# Fitting a nanobody to elongation factor 1-beta

The target is elongation factor 1-beta, a protein synthesis factor from Candidatus Lokiarchaeota. Its binding site spans strands, loops and a helix end, mixing charged and hydrophobic surfaces.

Target sequence: MTENKPKKKKGPKTLLGVFEIIPDDMEGLDELMEKIIKPTVEKADGIVETYRVQDIAFGAKKIIARIILKERDGGTQPLEDALMGLEEVQRAECSMVSIIS

Starting nanobody: QVQLVESGGGLVQPRGSLRLSCAASGFVNKSYFWSWYRQAPGKEREMVSTINVRRGRANYSDSVKGRFTISRDNAKNTVYLHMNSLKPEDTAVYYCNAIGPNSIPWGQGTQVTVSS

In silico complex, binder last:
């Protein structure tokens, strides 16, 4: 008995991106995350899973954020561009992408 | 590669003023901040001031707030430190550098001496 079923289409993969974000102001980074960065990520249909702050040199700081995204056209680049557009952000780039689903 | 040249140091009396310059002989567009540092004899190098490359926000150490002003001239690829109300404790060799994904070799610095 042969079944002629259509091949099941996988849903969009879930990605985990590690984003490195250089803030404009080194003070108030938790507020920056809650009031500016998280809403920006949510507007891009992403979720900030966790983040940490890393000292770079002489008081300069980097935010390392783990962001969950559904697979999309342009990968992580549209979110990198959105974060770069924030006046509160000097630089944003995704340094690592993993498939988690 | 990028070379940094600091200038404008000298001997000055207390409450005097100086303007330091930092010129880059190369391309630094990937850096996040221009920074001024200073190092007094027997002490570690410390940050004095930063200016954000992209948006120009300035930050200052507590010891220089209200007395020093950092500025930049993007056309000349030059950063300045305007130092007012100088004190003997400001005596140090002053260095500039840029903080970013790539390290930049330190220049020779410029000596600022405030007489006591």
């Amino acid at each position: 008995m042969t079944e002629n079923k259509p091949k099941k289409k996988k849903g969009p993969k879930t990605l985990l991106g590690v984003f490195e974000i250089i803030p404009d102001d080194m003070e108030g980074l938790d507020e920056l995350m809650e009031k500016i960065i998280k809403p920006t990520v949510e507007k891009a249909d992403g979720i900030v899973e966790t983040y940490r702050v890393q000292d770079i040199a002489f008081g300069a700081k980097k935010i390392i954020a783990r962001i969950i995204l559904k697979e999309r056209d342009g990968g992580t680049q549209p979110l990198e561009d959105a974060l770069m557009g924030l006046e509160e952000v000097q630089r944003a780039e995704c340094s690592m992408v993993s498939i988690i689903s | 590669q990028v070379q940094l040249v600091e200038s404008g140091g000298g001997l000055v009396q207390p409450r005097g003023s100086l303007r330091l310059s930092c010129a880059a002989s190369g391309f630094v567009n990937k850096s996040y901040f221009w920074s001024w540092y200073r190092q007094a004899p027997g002490k570690e190098r410390e940050m004095v001031s930063t200016i954000n490359v992209r948006r120009g926000r300035a930050n200052y150490s507590d010891s220089v707030k209200g007395r020093f002003t950092i500025s930049r001239d993007n056309a000349k690829n030059t950063v300045y430190l305007h130092m007012n109300s100088l004190k003997p404790e400001d005596t140090a060799v002053y260095y500039c550098n840029a903080i970013g994904p790539n390290s930049i070799p330190w220049g020779q610095g410029t000596q600022v001496t405030v007489s006591s």

None of these nanobodies has been made or assayed, so all structures and binding effects are predictions. Numbering is sequential along each chain, without an antibody scheme. Each step swaps nanobody residues in the baseline, the best design so far, and the partners they touch belong to the target.

## Around the CDR1 and CDR2 loops

Problem 1: Phe33 rests on target Met26 and Ala60, Asn52 hydrogen-bonds to Asp24, and Ile99 grazes Ile56 and Ala57. What do Phe33→Trp, Asn52→Ser and Ile99→Leu do?

Solution: Computed binding is about level, and the baseline stays. Trp33 adds contacts with Ile22, Pro23 and the Asp24 backbone, while Ser52 lacks asparagine's bond to that backbone. Gains and losses may cancel.

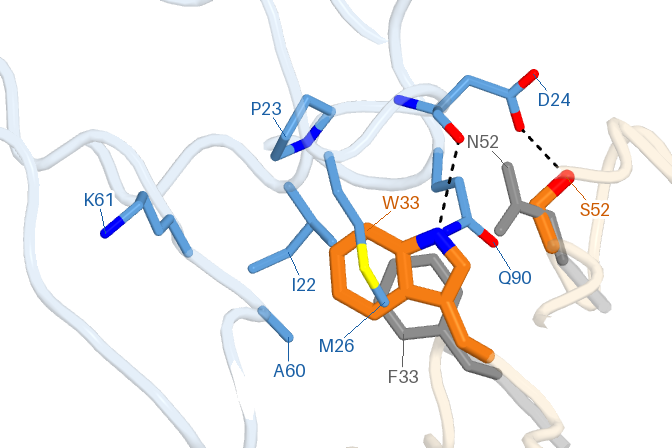
Phe33→Trp and Asn52→Ser, with old side chains gray, new ones orange, and target residues including Asp24 and Met26 blue. Dashes in these pictures mark polar contacts in a single prediction; a bond that most other predictions lack is treated as absent in the text.

Problem 2: Tyr32 lies against target Ile22 and Arg91, and Arg54 hydrogen-bonds to the Met84 and Gln90 backbones. How do Tyr32→Pro, Phe33→Trp and Arg54→Gly fare?

Solution: The predicted loss is large, with no reliable placement on the target. Proline and glycine probably cannot replace the ring's packing and arginine's reach.

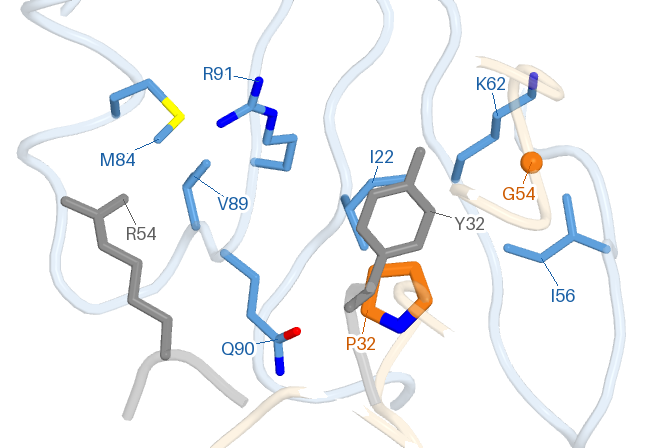
Tyr32→Pro and Arg54→Gly near target Ile22, Met84 and Arg91.

Problem 3: Asn29's backbone bonds to target Arg91. What if Asn29→Phe joins Phe33→Tyr and Arg54→Lys?

Solution: Computed binding goes down. The arrangement is too uncertain to show which swap is responsible.

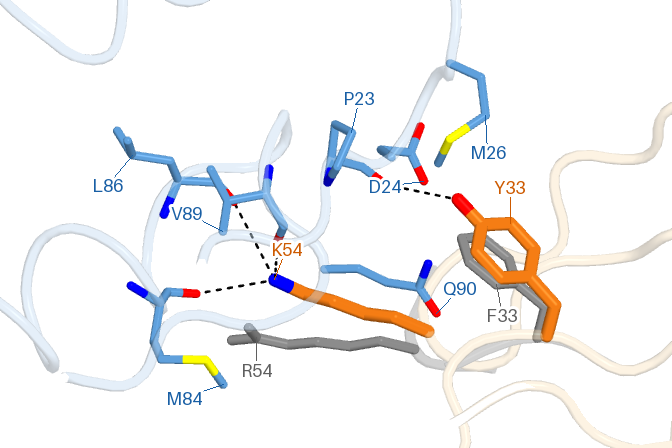
Phe33→Tyr and Arg54→Lys near target Met26 and Met84.

Problem 4: Ser31 brushes target Arg91, while Arg55 bonds to the backbones of Met84, Leu86 and Glu87. What follows Ser31→Thr, Arg54→Asn and Arg55→Lys?

Solution: A predicted loss follows, with contacts unresolved. Replacing both arginines may leave too few hydrogen-bond donors within reach of the target's helix end.

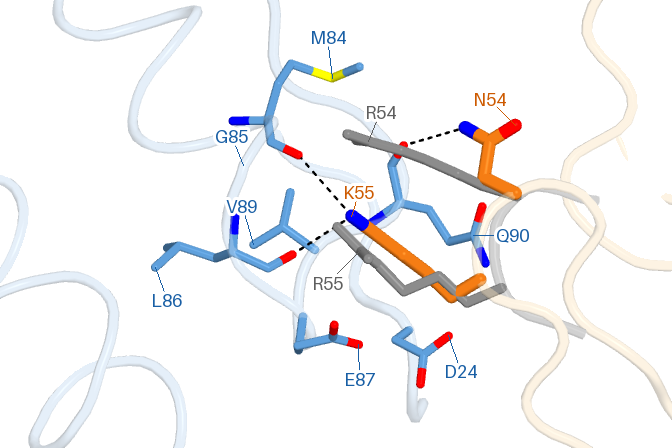
Arg54→Asn and Arg55→Lys near target Met84 and Glu87.

Problem 5: Arg57 forms a salt bridge with target Asp24. What about Arg57→Gly with Tyr32→Glu and Ile99→Pro?

Solution: Computed binding drops sharply, and no dependable complex emerges. Removing both an aromatic contact and a charge pair is a plausible cause.

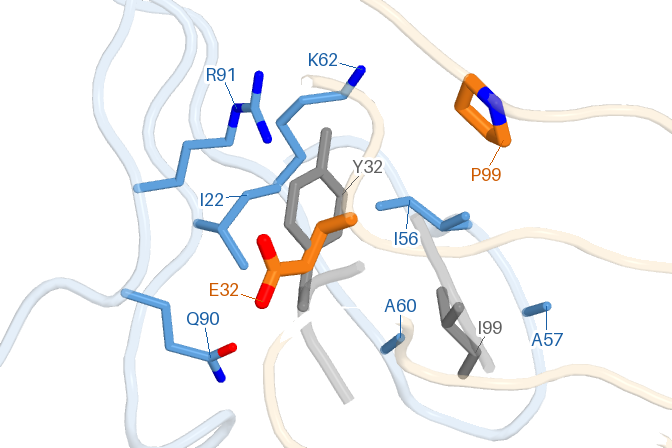
Tyr32→Glu and Ile99→Pro near target Ile22, Ile56 and Arg91.

## Along the target's Arg91 strand

Problem 6: Lys30 and Ser31 only skim target Arg91, and Ile104 has no lasting partner. Do Lys30→Ser, Ser31→Asp and Ile104→Val matter?

Solution: They bring a predicted loss and an uncertain placement, which their sparse contacts do not explain.

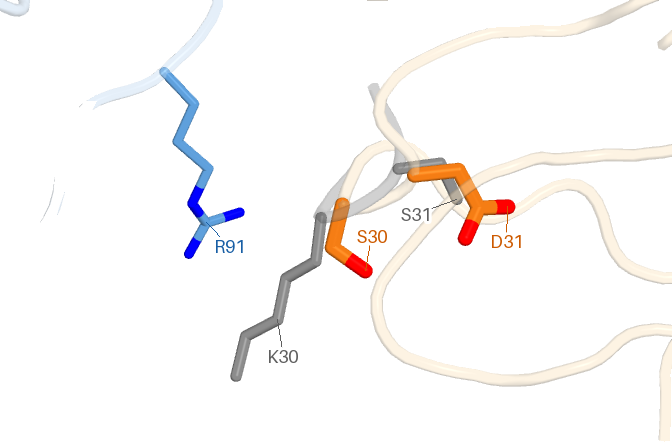
Lys30→Ser and Ser31→Asp beside target Arg91.

Problem 7: Tyr32, Phe33 and Arg54 touch target Ile22, Met26 and Met84, respectively. What comes of Tyr32→Arg, Phe33→Pro and Arg54→Tyr?

Solution: Computed binding falls steeply, leaving no trustworthy structure. Losing both CDR1 rings probably strips away hydrophobic packing, though Tyr54 may contribute.

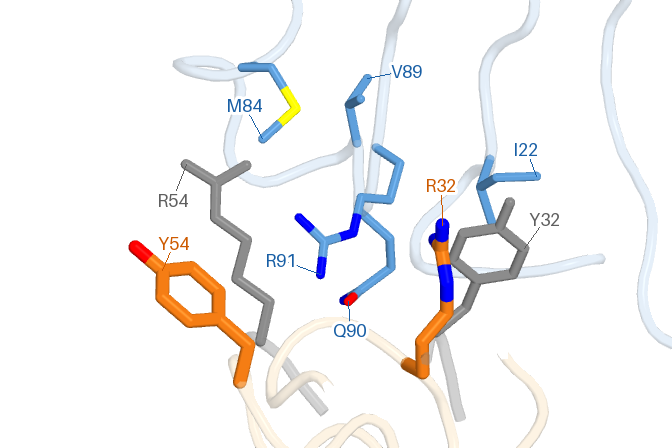
Tyr32→Arg and Arg54→Tyr, overlaid on the baseline's pose, near target Ile22, Met84 and Arg91.

Problem 8: Ser31 hardly reaches target Arg91, Asn52 bonds to Asp24, and Pro101 makes no stable contact. How do Ser31→Leu, Asn52→Ser and Pro101→Arg do?

Solution: The predicted gain is large, and all three enter the baseline. Arg101 forms a salt bridge with target Glu93, Ser52 keeps a hydrogen bond to Asp24, and Leu31 has no steady partner. The new charge pair is the likeliest contributor, but no variant isolates it.

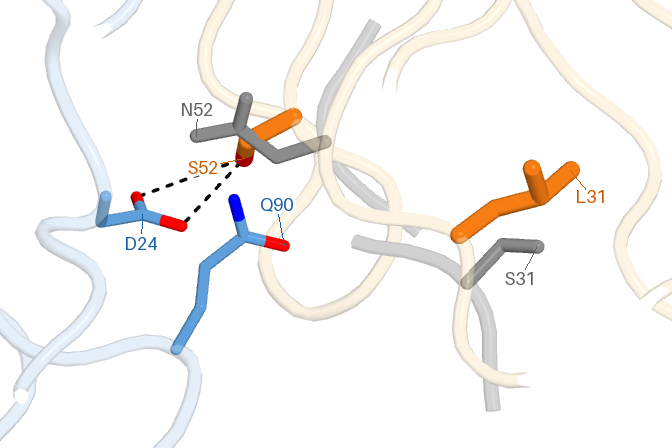
Ser31→Leu and Asn52→Ser with target Asp24 and Gln90.

## The hydrophobic patch and the helix end

Problem 9: Ile99 now nestles against target Ile56, Ala57, Phe58 and Ala60. Arg54 still bonds to Met84 and Gln90, and Trp34 has no regular contact. What do Trp34→Met, Arg54→Lys and Ile99→Leu yield?

Solution: They yield a large predicted loss. Lys54 finds backbone partners in Met84, Leu86 and Val89, but Leu99 retains only Ile56. Thinner packing may be the cause, although Met34 could also disturb the nanobody internally.

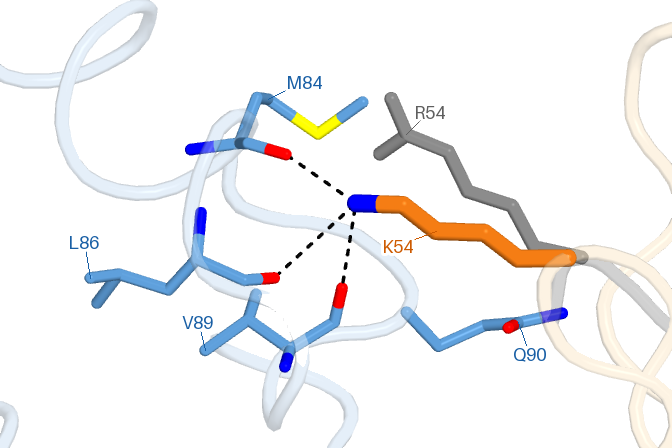
Arg54→Lys among target Met84, Leu86, Val89 and Gln90.

Problem 10: Val53's backbone bonds to target Gln90, Arg55 bonds to Met84 and Leu86, and Asn97 leans on Phe58. What happens with Val53→Pro, Arg55→His and Asn97→Ser?

Solution: Computed binding goes far down, and the contacts are unclear. Proline may distort CDR2, while the shorter histidine and serine may miss their partners.

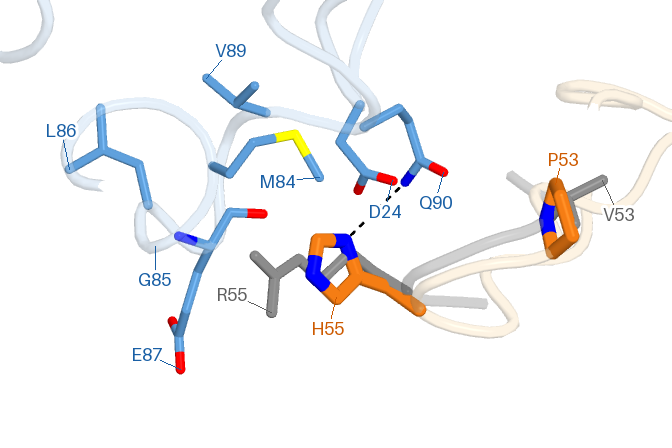
Val53→Pro and Arg55→His near target Asp24, Glu87 and Gln90.

Problem 11: Phe33 covers target Asp24, Met26 and Ala60. What is the effect of Phe33→Leu with Val53→Asp and Ile99→Val?

Solution: The predicted loss is heavy, with no settled placement. Smaller side chains may leave gaps, and Asp53 may repel target Asp24.

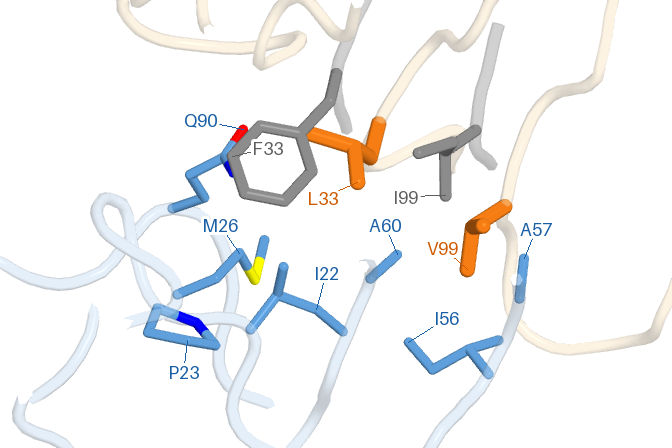
Phe33→Leu and Ile99→Val near target Met26, Ile56 and Ala60.

Problem 12: Ile99 sits on the patch around target Phe58. What does Ile99→Leu do alone?

Solution: Computed binding goes down sharply. Leu99 again keeps Ile56 but loses Ala57, Phe58 and Ala60, so this swap could account for step 9. The side chains are isomers, which suggests that branching determines the fit. Leucine may have been tolerated in step 1 because Ile99 was scarcely engaged then, or because other swaps compensated.

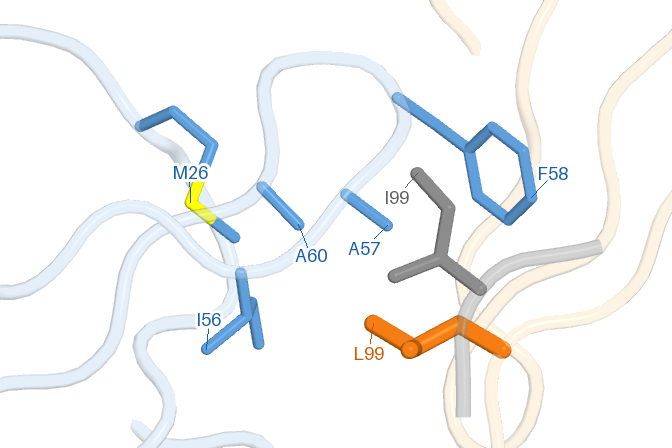
Ile99→Leu beside target Ile56, Ala57, Phe58 and Ala60.

## Around the target's Asp24 loop

Problem 13: Ser35 grazes target Met26, while Ser52 and Arg55 both touch Asp24. Where do Ser35→Pro, Ser52→Asn and Arg55→Ser lead?

Solution: They lead to a large predicted loss and an unreliable complex. Proline may disrupt the nanobody's strand, and Ser55 probably lacks arginine's reach.

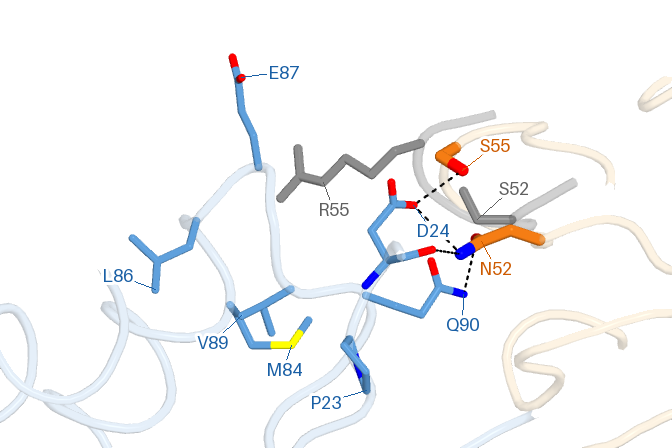
Ser52→Asn and Arg55→Ser near target Asp24 and Glu87.

Problem 14: Tyr32, Val53 and Arg54 all bond to target Gln90 through their backbones. How do Tyr32→Glu, Val53→Ile and Arg54→Ser fare?

Solution: Computed binding plunges, with no clear arrangement. As in steps 2 and 7, losing both the ring at 32 and the long, positive side chain at 54 is a likely reason.

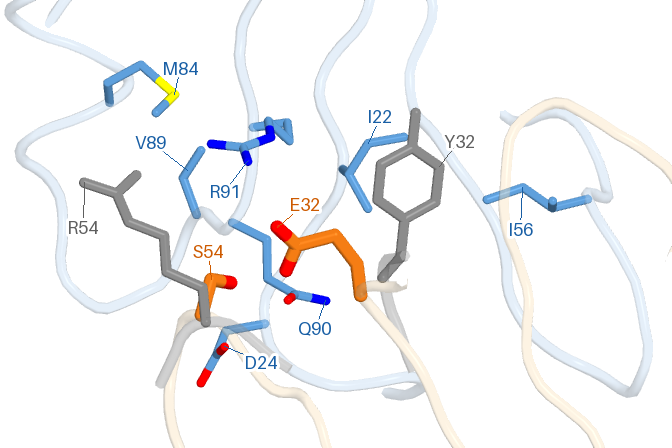
Tyr32→Glu and Arg54→Ser, overlaid on the baseline's pose, near target Ile22 and Gln90.

Problem 15: Phe33 lies on target Met26, Arg54 bonds to Met84 but sits near the similarly charged Arg91, and Arg57 now pairs with Asp25. What about Phe33→Trp, Arg54→Lys and Arg57→Lys?

Solution: Computed binding goes up, and all three carry forward. Trp33 reaches Ile22 and Pro23 and bonds to the Asp24 backbone. Lys54 bonds to the Met84, Leu86 and Val89 backbones, Lys57 keeps Asp25, and Arg55 trades its bonds at the helix end for a salt bridge with Asp24.

Broader packing and less repulsion may both help. Trp33 and Lys54 also appear in earlier predicted losses, so the credit belongs to the combination.

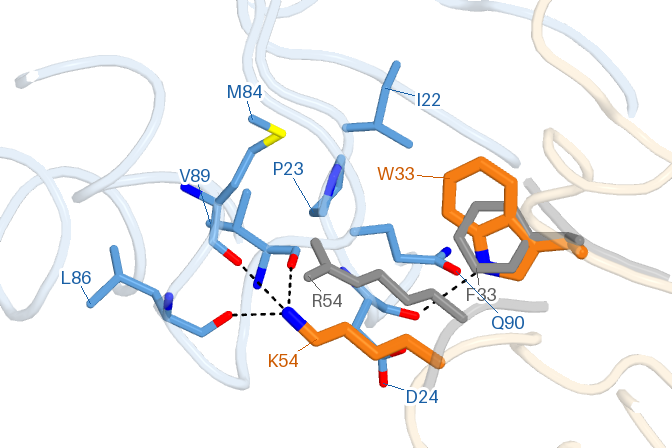
Phe33→Trp and Arg54→Lys near target Ile22, Asp24 and Met84.

Problem 16: Val53 now only brushes target Gln90. What does Val53→Gly do?

Solution: It gives a predicted gain and joins the baseline. Gly53 touches little, but Lys54 gains a backbone hydrogen bond to Asp24, and Arg55 adds a salt bridge with Asp25. Glycine probably lets CDR2 settle against the acidic loop, a freedom that proline, aspartate and isoleucine would not offer.

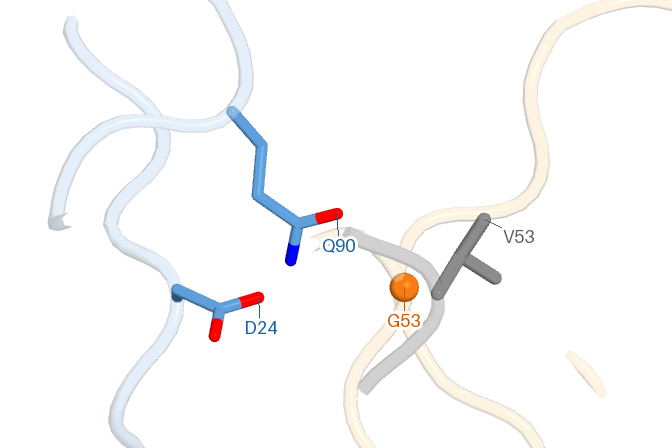
Val53→Gly beside target Asp24 and Gln90.

## The whole interface

The best design combines steps 8, 15 and 16, for a large predicted gain over the start.

Final nanobody: QVQLVESGGGLVQPRGSLRLSCAASGFVNKLYWWSWYRQAPGKEREMVSTISGKRGKANYSDSVKGRFTISRDNAKNTVYLHMNSLKPEDTAVYYCNAIGRNSIPWGQGTQVTVSS

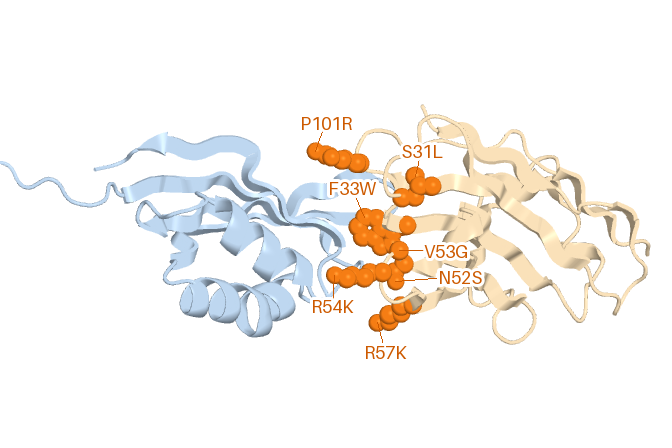
The final complex, with the target pale blue, the nanobody pale orange and changed side chains as orange spheres.

The predictions favor aromatic rings in CDR1, with Tyr32 against target Ile22 and Arg91, and Trp33 across Ile22, Pro23 and Met26. In CDR2 they favor small residues at 52 and 53, followed by positive ones: Lys54 for the target's backbone around Met84, and Arg55 and Lys57 for the Asp24–Asp25 loop. In CDR3, Ile99 suits the hydrophobic patch and Arg101 pairs with target Glu93, while nanobody Asn97, Ile104 and Trp106 surround target Phe58.

The clearest swap to avoid in this arrangement is Ile99→Leu. Combined swaps also argue, less directly, against removing the rings at 32 and 33, losing the positive charge at 54 or 55, or introducing proline at the interface.